The binding site on FliT, a flagellar protein from Paenibacillus, posed a problem of mixed chemistry. Its helices displayed leucines and a tyrosine among charged and amide side chains, so a binder had to cover nonpolar surface while leaving the neighboring polar groups with partners or access to water.

Target sequence: MTDTEKLRHLVNKYSLLSNHTIANISELDEEQLLNYSEQRESIVNEIGSYTLLLTDDMKAEIKQLLIGEGVIVERMLEIKNEAAEWLEKRGNIRSQQNAYQHSYSADSVFIDYRK

Starting nanobody (VHH): EVQLVESGGGLVQPGGSLRLSCTTSTSTFSNYLMGWYRQAPGKQRELVASILNPGRIYYADSMKGRFTISRDNARNTVFLEMNNLTTEDTAVYYCNAATVSSSLTIREYWGQGTQVTVSS

In silico complex, binder last:
Amino acid sequence: MTDTEKLRHLVNKYSLLSNHTIANISELDEEQLLNYSEQRESIVNEIGSYTLLLTDDMKAEIKQLLIGEGVIVERMLEIKNEAAEWLEKRGNIRSQQNAYQHSYSADSVFIDYRK
Amino acid sequence: EVQLVESGGGLVQPGGSLRLSCTTSTSTFSNYLMGWYRQAPGKQRELVASILNPGRIYYADSMKGRFTISRDNARNTVFLEMNNLTTEDTAVYYCNAATVSSSLTIREYWGQGTQVTVSS
Repeated sequence: MTDTEKLRHLVNKYSLLSNHTIANISELDEEQLLNYSEQRESIVNEIGSYTLLLTDDMKAEIKQLLIGEGVIVERMLEIKNEAAEWLEKRGNIRSQQNAYQHSYSADSVFIDYRK
Repeated sequence: EVQLVESGGGLVQPGGSLRLSCTTSTSTFSNYLMGWYRQAPGKQRELVASILNPGRIYYADSMKGRFTISRDNARNTVFLEMNNLTTEDTAVYYCNAATVSSSLTIREYWGQGTQVTVSS
């Protein structure tokens, strides 16, 4: 595939993943959302290799996906409190902090910086 | 595991038409990103067309105006209608499907391909 074709495929996969996650957001658990984050990070990192090829249509699509990310992040934060209580019972607060930091560390042009 | 079965390939004269079909074995077809790819001998595989649920369609520039992708969600089938074929369209054509699993991971599936040969 050409780099432009690879990029279009990646944007379509991001849209597929994001739309499915948002559509089911109230029913998702922490493990499912962690898997989402891993898949999203992989896709966004690959898109980053082709940023000079982004068309205006693709940029608009990605912008809408980033707005939708707010819904997913809000759900992750709701689960964070429950997970912290669960991890306290298992004595694993350090692991929870590391997973959170990997999910929210942003150094990509496509990833919204968390504050 | 999702299985993809392509059909409709064959031998056709330049200027002719073919309709490819790809049927999936899944009950959740409407949630799939469906695509057609092709690979000619000695060349890289290239995207021909894709159709995203909810129905966003993409065509590679070289296929514009000649090829039409469509889907029938009730029959779990995606189609590629190819018109005004030239010898440069000779390739193995592959169906691709992508979906999101219940674990929120992307799963991709490929068919075995169907040969399209354009020759006088």

Residues are numbered sequentially along each chain, not by an antibody scheme. All structures and binding changes were computed, and none was measured in the lab.

In the starting model, the binder's CDR3 lay across target Leu16, Leu17, Leu28 and Tyr36. CDR2 reached target Arg8, Asn12 and Glu61, and the framework met the target's N-terminal end.

## Variant 1: L104V

L104V made the modelled interaction much stronger and became the parent sequence. In CDR3, Leu104 had rested against target Thr21, Leu28, Gln32 and Tyr36. Valine kept the last three, exchanged Thr21 for His20 and gained a backbone hydrogen bond to target Gln39. The shorter side chain probably let the loop seat better.

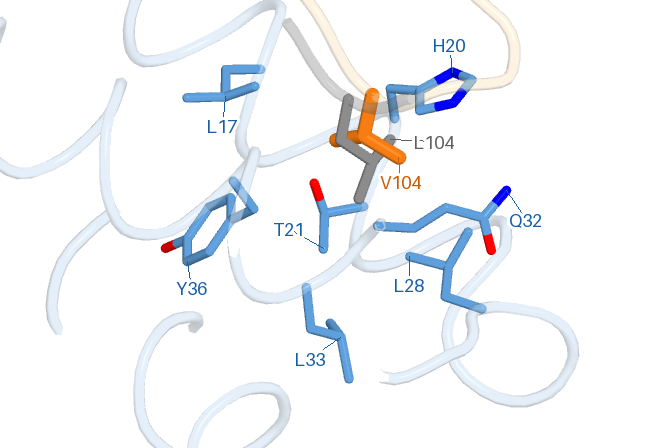
L104V, with the old side chain gray, the new one orange and target residues, including His20, Leu28, Gln32 and Tyr36, blue. Dashes in these pictures mark polar contacts in a single prediction; the description keeps to bonds found in a majority of the models.

## Variant 2: S103H+E108H

S103H+E108H was strongly disfavored by the calculation and was dropped. In the parent's CDR3, the Ser103 backbone hydrogen-bonded to target Asn35, while Glu108 engaged target His9 and Lys13. The variant could not be placed reliably. Losing the carboxylate that paired with Lys13 may have mattered, but the edits were not separated.

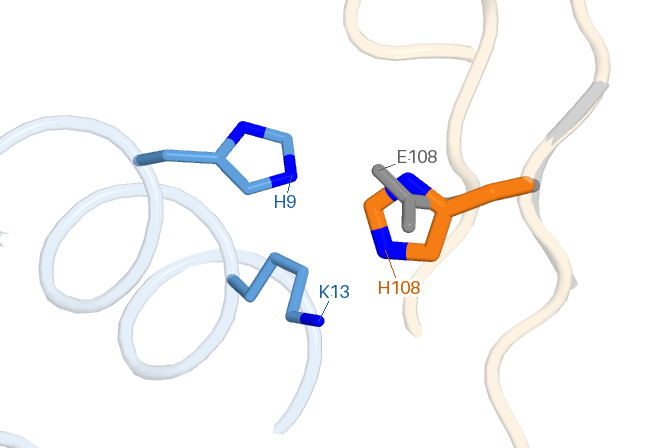
E108H, overlaid on the parent's pose, near target His9 and Lys13.

## Variant 3: Y58R+V100L

With Y58R+V100L, computed binding fell sharply, and the parent was retained. Binder Tyr58 had lain against target Arg8, and Val100 against target Leu16, Leu17 and His20. No trustworthy complex emerged, leaving repulsion between arginines and crowding by leucine as possible causes.

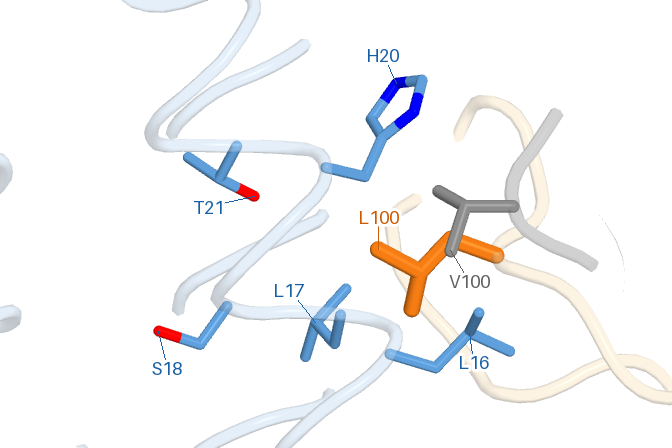
V100L, superposed on the parent's pose, beside target Leu16, Leu17 and His20.

## Variant 4: A98V

A98V was predicted to be advantageous and joined the parent sequence. Ala98 in CDR3 had only grazed target Leu16, whereas valine packed against both Leu16 and Lys13. Its two extra methyl groups plausibly filled space beside the leucine and the lysine's hydrocarbon stem.

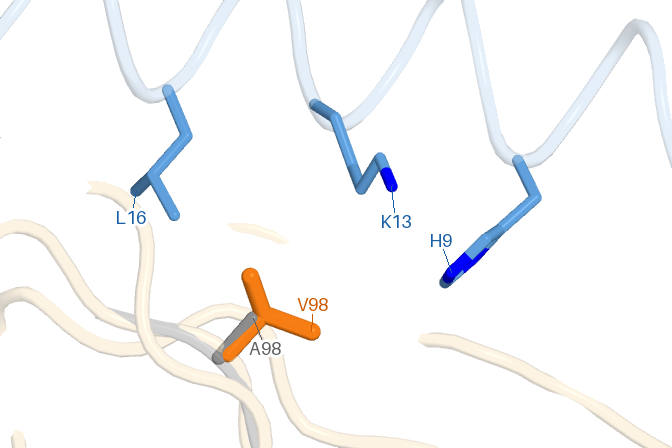
A98V with target His9, Lys13 and Leu16.

## Variant 5: L33M

L33M left computed binding about level and was not kept. Methionine at this CDR1 position contacted target Asn12, as leucine had. Elsewhere, binder Glu108 gained a salt bridge to target Lys13 and binder Ser50 lost its hydrogen bond to Asn12, changes that may have cancelled.

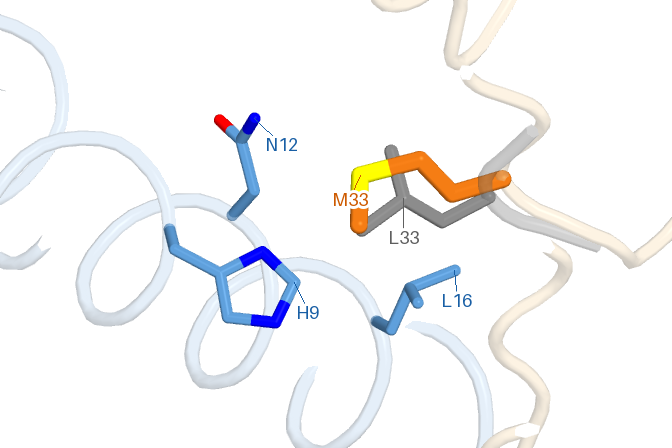
L33M near target His9, Asn12 and Leu16.

## Variant 6: V104L+E108N

The V104L+E108N variant was predicted to bind far more weakly and was discarded. Leu104 still touched target Leu28, Gln32 and Tyr36 but lacked the backbone bond to Gln39. The shorter, neutral Asn108 lost glutamate's hydrogen bond to target His9. This fitted the earlier preference for Val104, although either edit could have contributed.

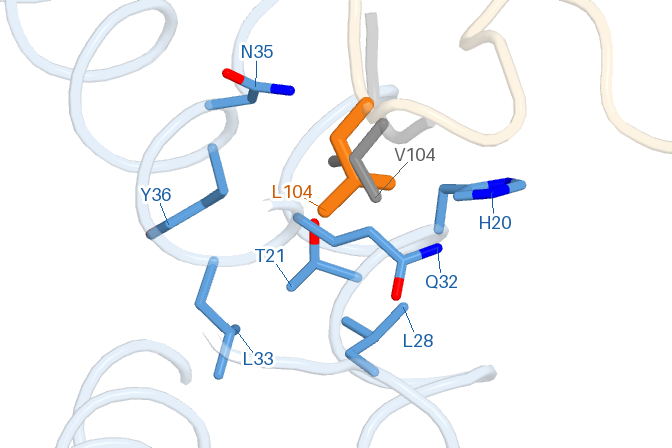
V104L among target Leu28, Gln32 and Tyr36.

## Variant 7: L52Q+V104L

L52Q+V104L weakened the modelled interaction, so the parent stood. Gln52 in CDR2 preserved the contact with target Leu16. Leu104 reached target Thr21 but again gave up the backbone bond to Gln39. New packing of binder Leu33 on target Leu16 and binder Ile106 on target Ile43 did not compensate. Given variant 1, Leu104 was the likelier cause.

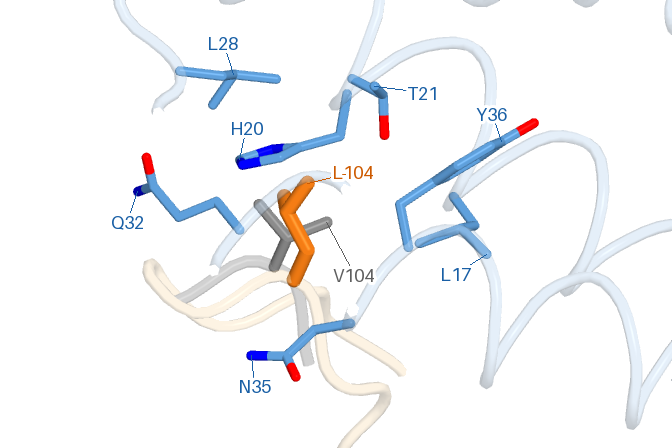
V104L with target Thr21, Leu28, Gln32 and Tyr36.

## Variant 8: Y58F+T105S

Y58F+T105S was predicted to be tolerated, with no gain, and was set aside. Phe58 in CDR2 kept the contact with target Arg8 and added Asn12, which lost its hydrogen bond from binder Ser50. At CDR3 position 105, serine, like threonine, only brushed target Asn35 and Gln39.

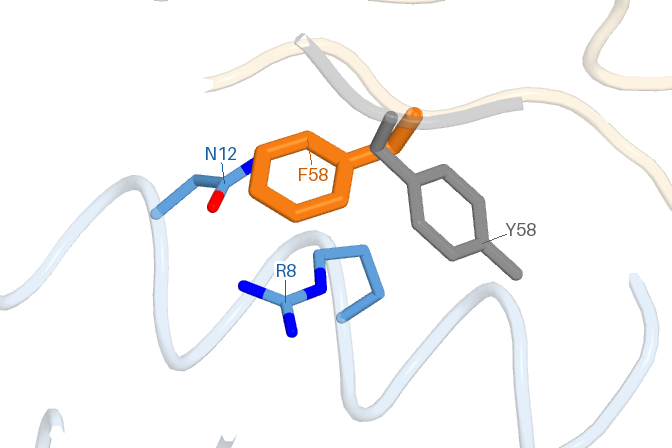
Y58F beside target Arg8 and Asn12.

## Variant 9: S50N+R56Q

The calculation was indifferent to S50N+R56Q, which was not adopted. These CDR2 edits removed Ser50's hydrogen bond to target Asn12 and Arg56's salt bridge to target Glu61, and the new amides made little contact. Binder Tyr58, however, now packed against Asn12 and hydrogen-bonded to Glu61, perhaps covering both losses.

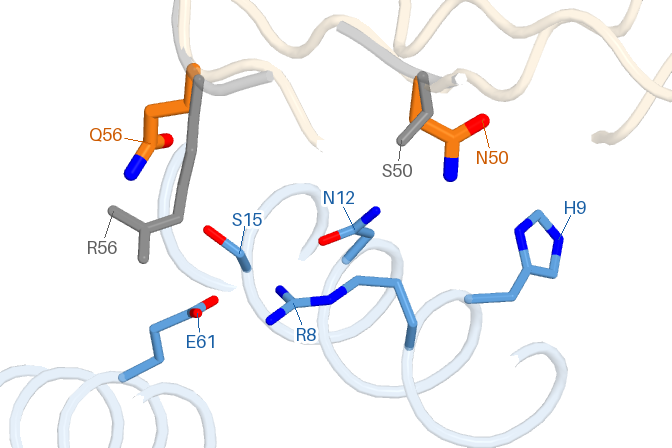
S50N+R56Q with target Asn12, Ser15 and Glu61.

## Variant 10: L33V

Computed binding went down with L33V, and leucine was retained. Val33 contacted target Leu16 instead of Asn12, while binder Leu52 lost its own hold on Leu16. Since methionine had been tolerated, this position seemed to need more reach than valine offered.

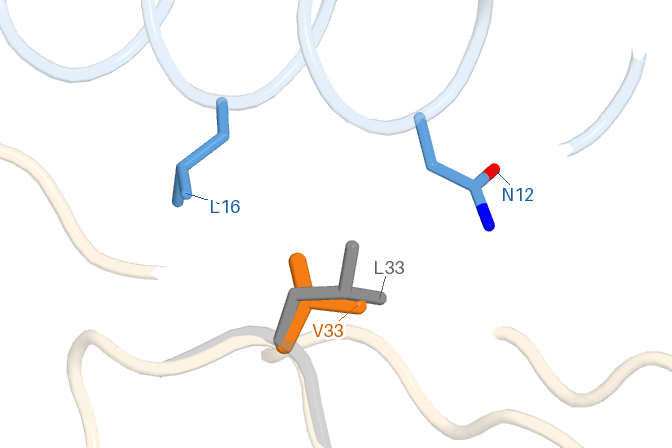
L33V near target Asn12 and Leu16.

## Variant 11: T99V

T99V made no real difference to the modelled interaction and was left out. Both residues at this CDR3 position merely skimmed target Leu16, so replacing a hydroxyl with a methyl probably buried little.

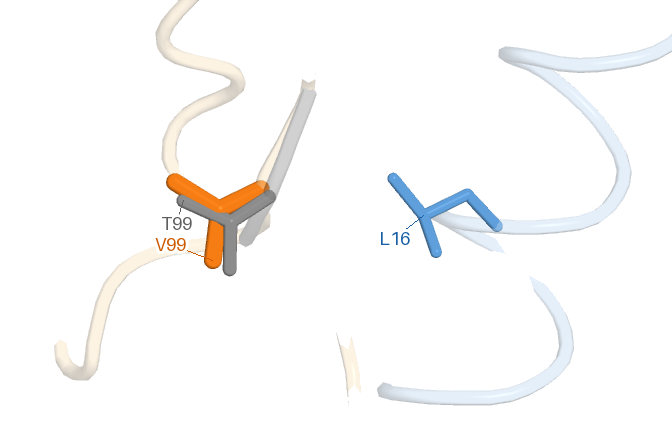
T99V beside target Leu16.

## Variant 12: I106Y

I106Y was predicted to bind about as tightly as the parent, which stayed in place. In CDR3, Ile106 had packed against target Lys13 and Leu17 and made a backbone hydrogen bond to Gln39. Tyrosine extended the packing to target Gln39 and Ile43 and hydrogen-bonded to the Lys13 backbone. However, binder positions 104 and 106 both lost their backbone bonds to Gln39, possibly offsetting the gains.

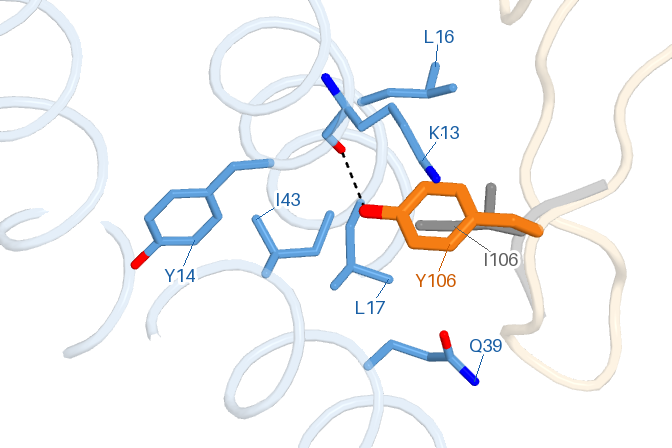
I106Y among target Lys13, Leu17, Gln39 and Ile43.

## Variant 13: L33R+V100P

L33R+V100P was predicted to be severely damaging and was rejected. Leu33 had contacted target Asn12, and Val100 target Leu16, Leu17 and His20, but the variant had no dependable binding mode. Arginine may have brought unwelcome charge to a basic stretch of helix, or proline may have distorted CDR3.

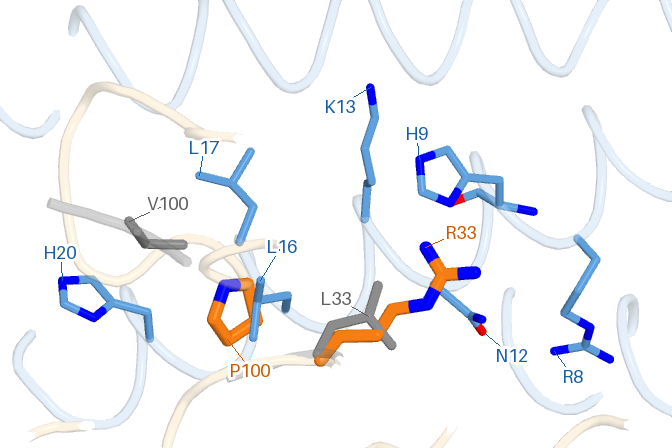
L33R+V100P, laid onto the parent's pose, with target Asn12, Leu16, Leu17 and His20.

## Variant 14: S101N

After S101N, computed binding was essentially unchanged, and serine was kept. Either side chain at this CDR3 position scarcely reached target His20, suggesting a peripheral role.

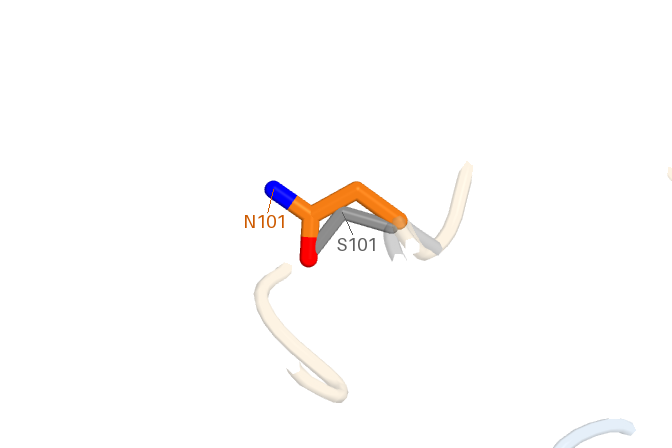
S101N, with no target residue near enough to be drawn.

## Variant 15: S103R

S103R was neutral in the calculation and was not carried forward. Arginine preserved serine's backbone hydrogen bond to target Asn35 and added a salt bridge to target Glu31. Surface ion pairs often barely repay the cost of shedding water, which may have applied here.

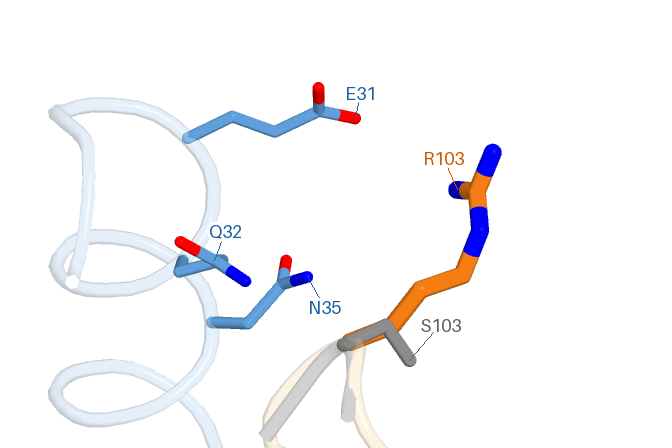
S103R with target Glu31, Gln32 and Asn35.

## Variant 16: I106N

The modelled interaction became much weaker with I106N, so isoleucine stayed. Ile106 had covered target Lys13 and Leu17, while the variant's placement was too uncertain to assign contacts. Alongside the tolerated tyrosine, this implied a need for substantial nonpolar surface at position 106.

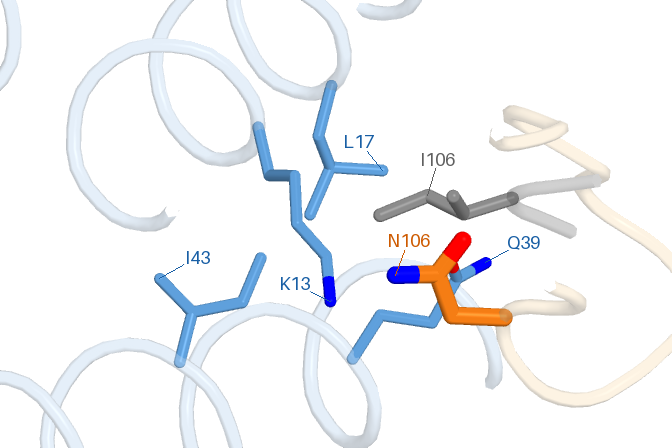
I106N near target Lys13, Leu17, Gln39 and Ile43.

## Variant 17: Y58F+T105L

Y58F+T105L was favored by the calculation, and both edits were kept. Phe58 again added target Asn12 to its Arg8 contact, and binder Ser50 again lost its hydrogen bond. Leu105 packed against target Asn35, which threonine had hardly reached, and binder Ile106 gained packing on target Gln39. Variant 8 differed only in having serine at 105, so leucine accounted for the gain, at least alongside Phe58.

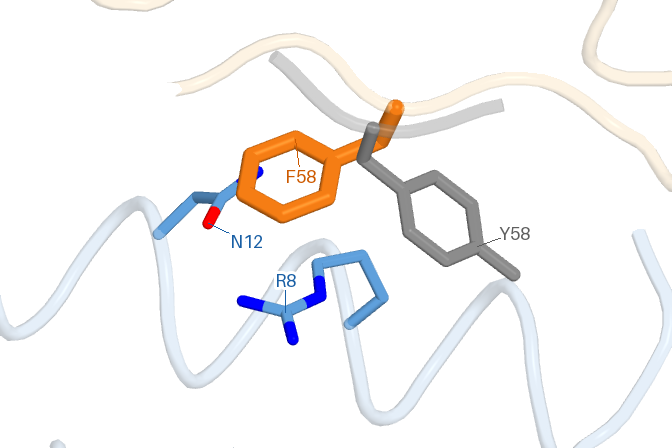
Y58F with target Arg8 and Asn12.

## The resulting design

The best design was variant 17, carrying Y58F+A98V+L104V+T105L. It was predicted to bind much more tightly than the starting nanobody, with a confidently modelled interface.

Final sequence: EVQLVESGGGLVQPGGSLRLSCTTSTSTFSNYLMGWYRQAPGKQRELVASILNPGRIFYADSMKGRFTISRDNARNTVFLEMNNLTTEDTAVYYCNAVTVSSSVLIREYWGQGTQVTVSS

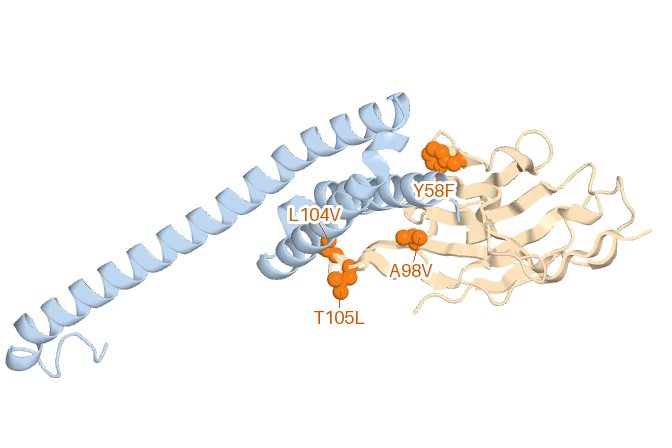
The final complex, with the target pale blue, the binder pale orange and the side chains of Y58F+A98V+L104V+T105L as orange spheres.

For this target, the predictions favored a binder led by a nonpolar CDR3 with closely fitted side chains. Valines at 98 and 100 covered target Lys13, Leu16, Leu17 and His20, and a third at 104 met target Leu28, Gln32 and Tyr36. Leucine at 105 reached target Asn35, and a sizeable hydrophobic residue at 106 covered target Leu17. The loop's backbone supplied hydrogen bonds to the target amides Gln32, Asn35 and Gln39.

Outside CDR3, the models accepted leucine or methionine at binder position 33 and tyrosine or phenylalanine at 58. The edits tried at 50, 56, 99, 101 and, singly, 103 offered no computed gain. The predictions argued against leucine at 104, valine at 33 and asparagine at 106. They also counselled caution in replacing Val100 or Glu108, or placing arginine at 33 or 58, although that evidence came only from paired edits.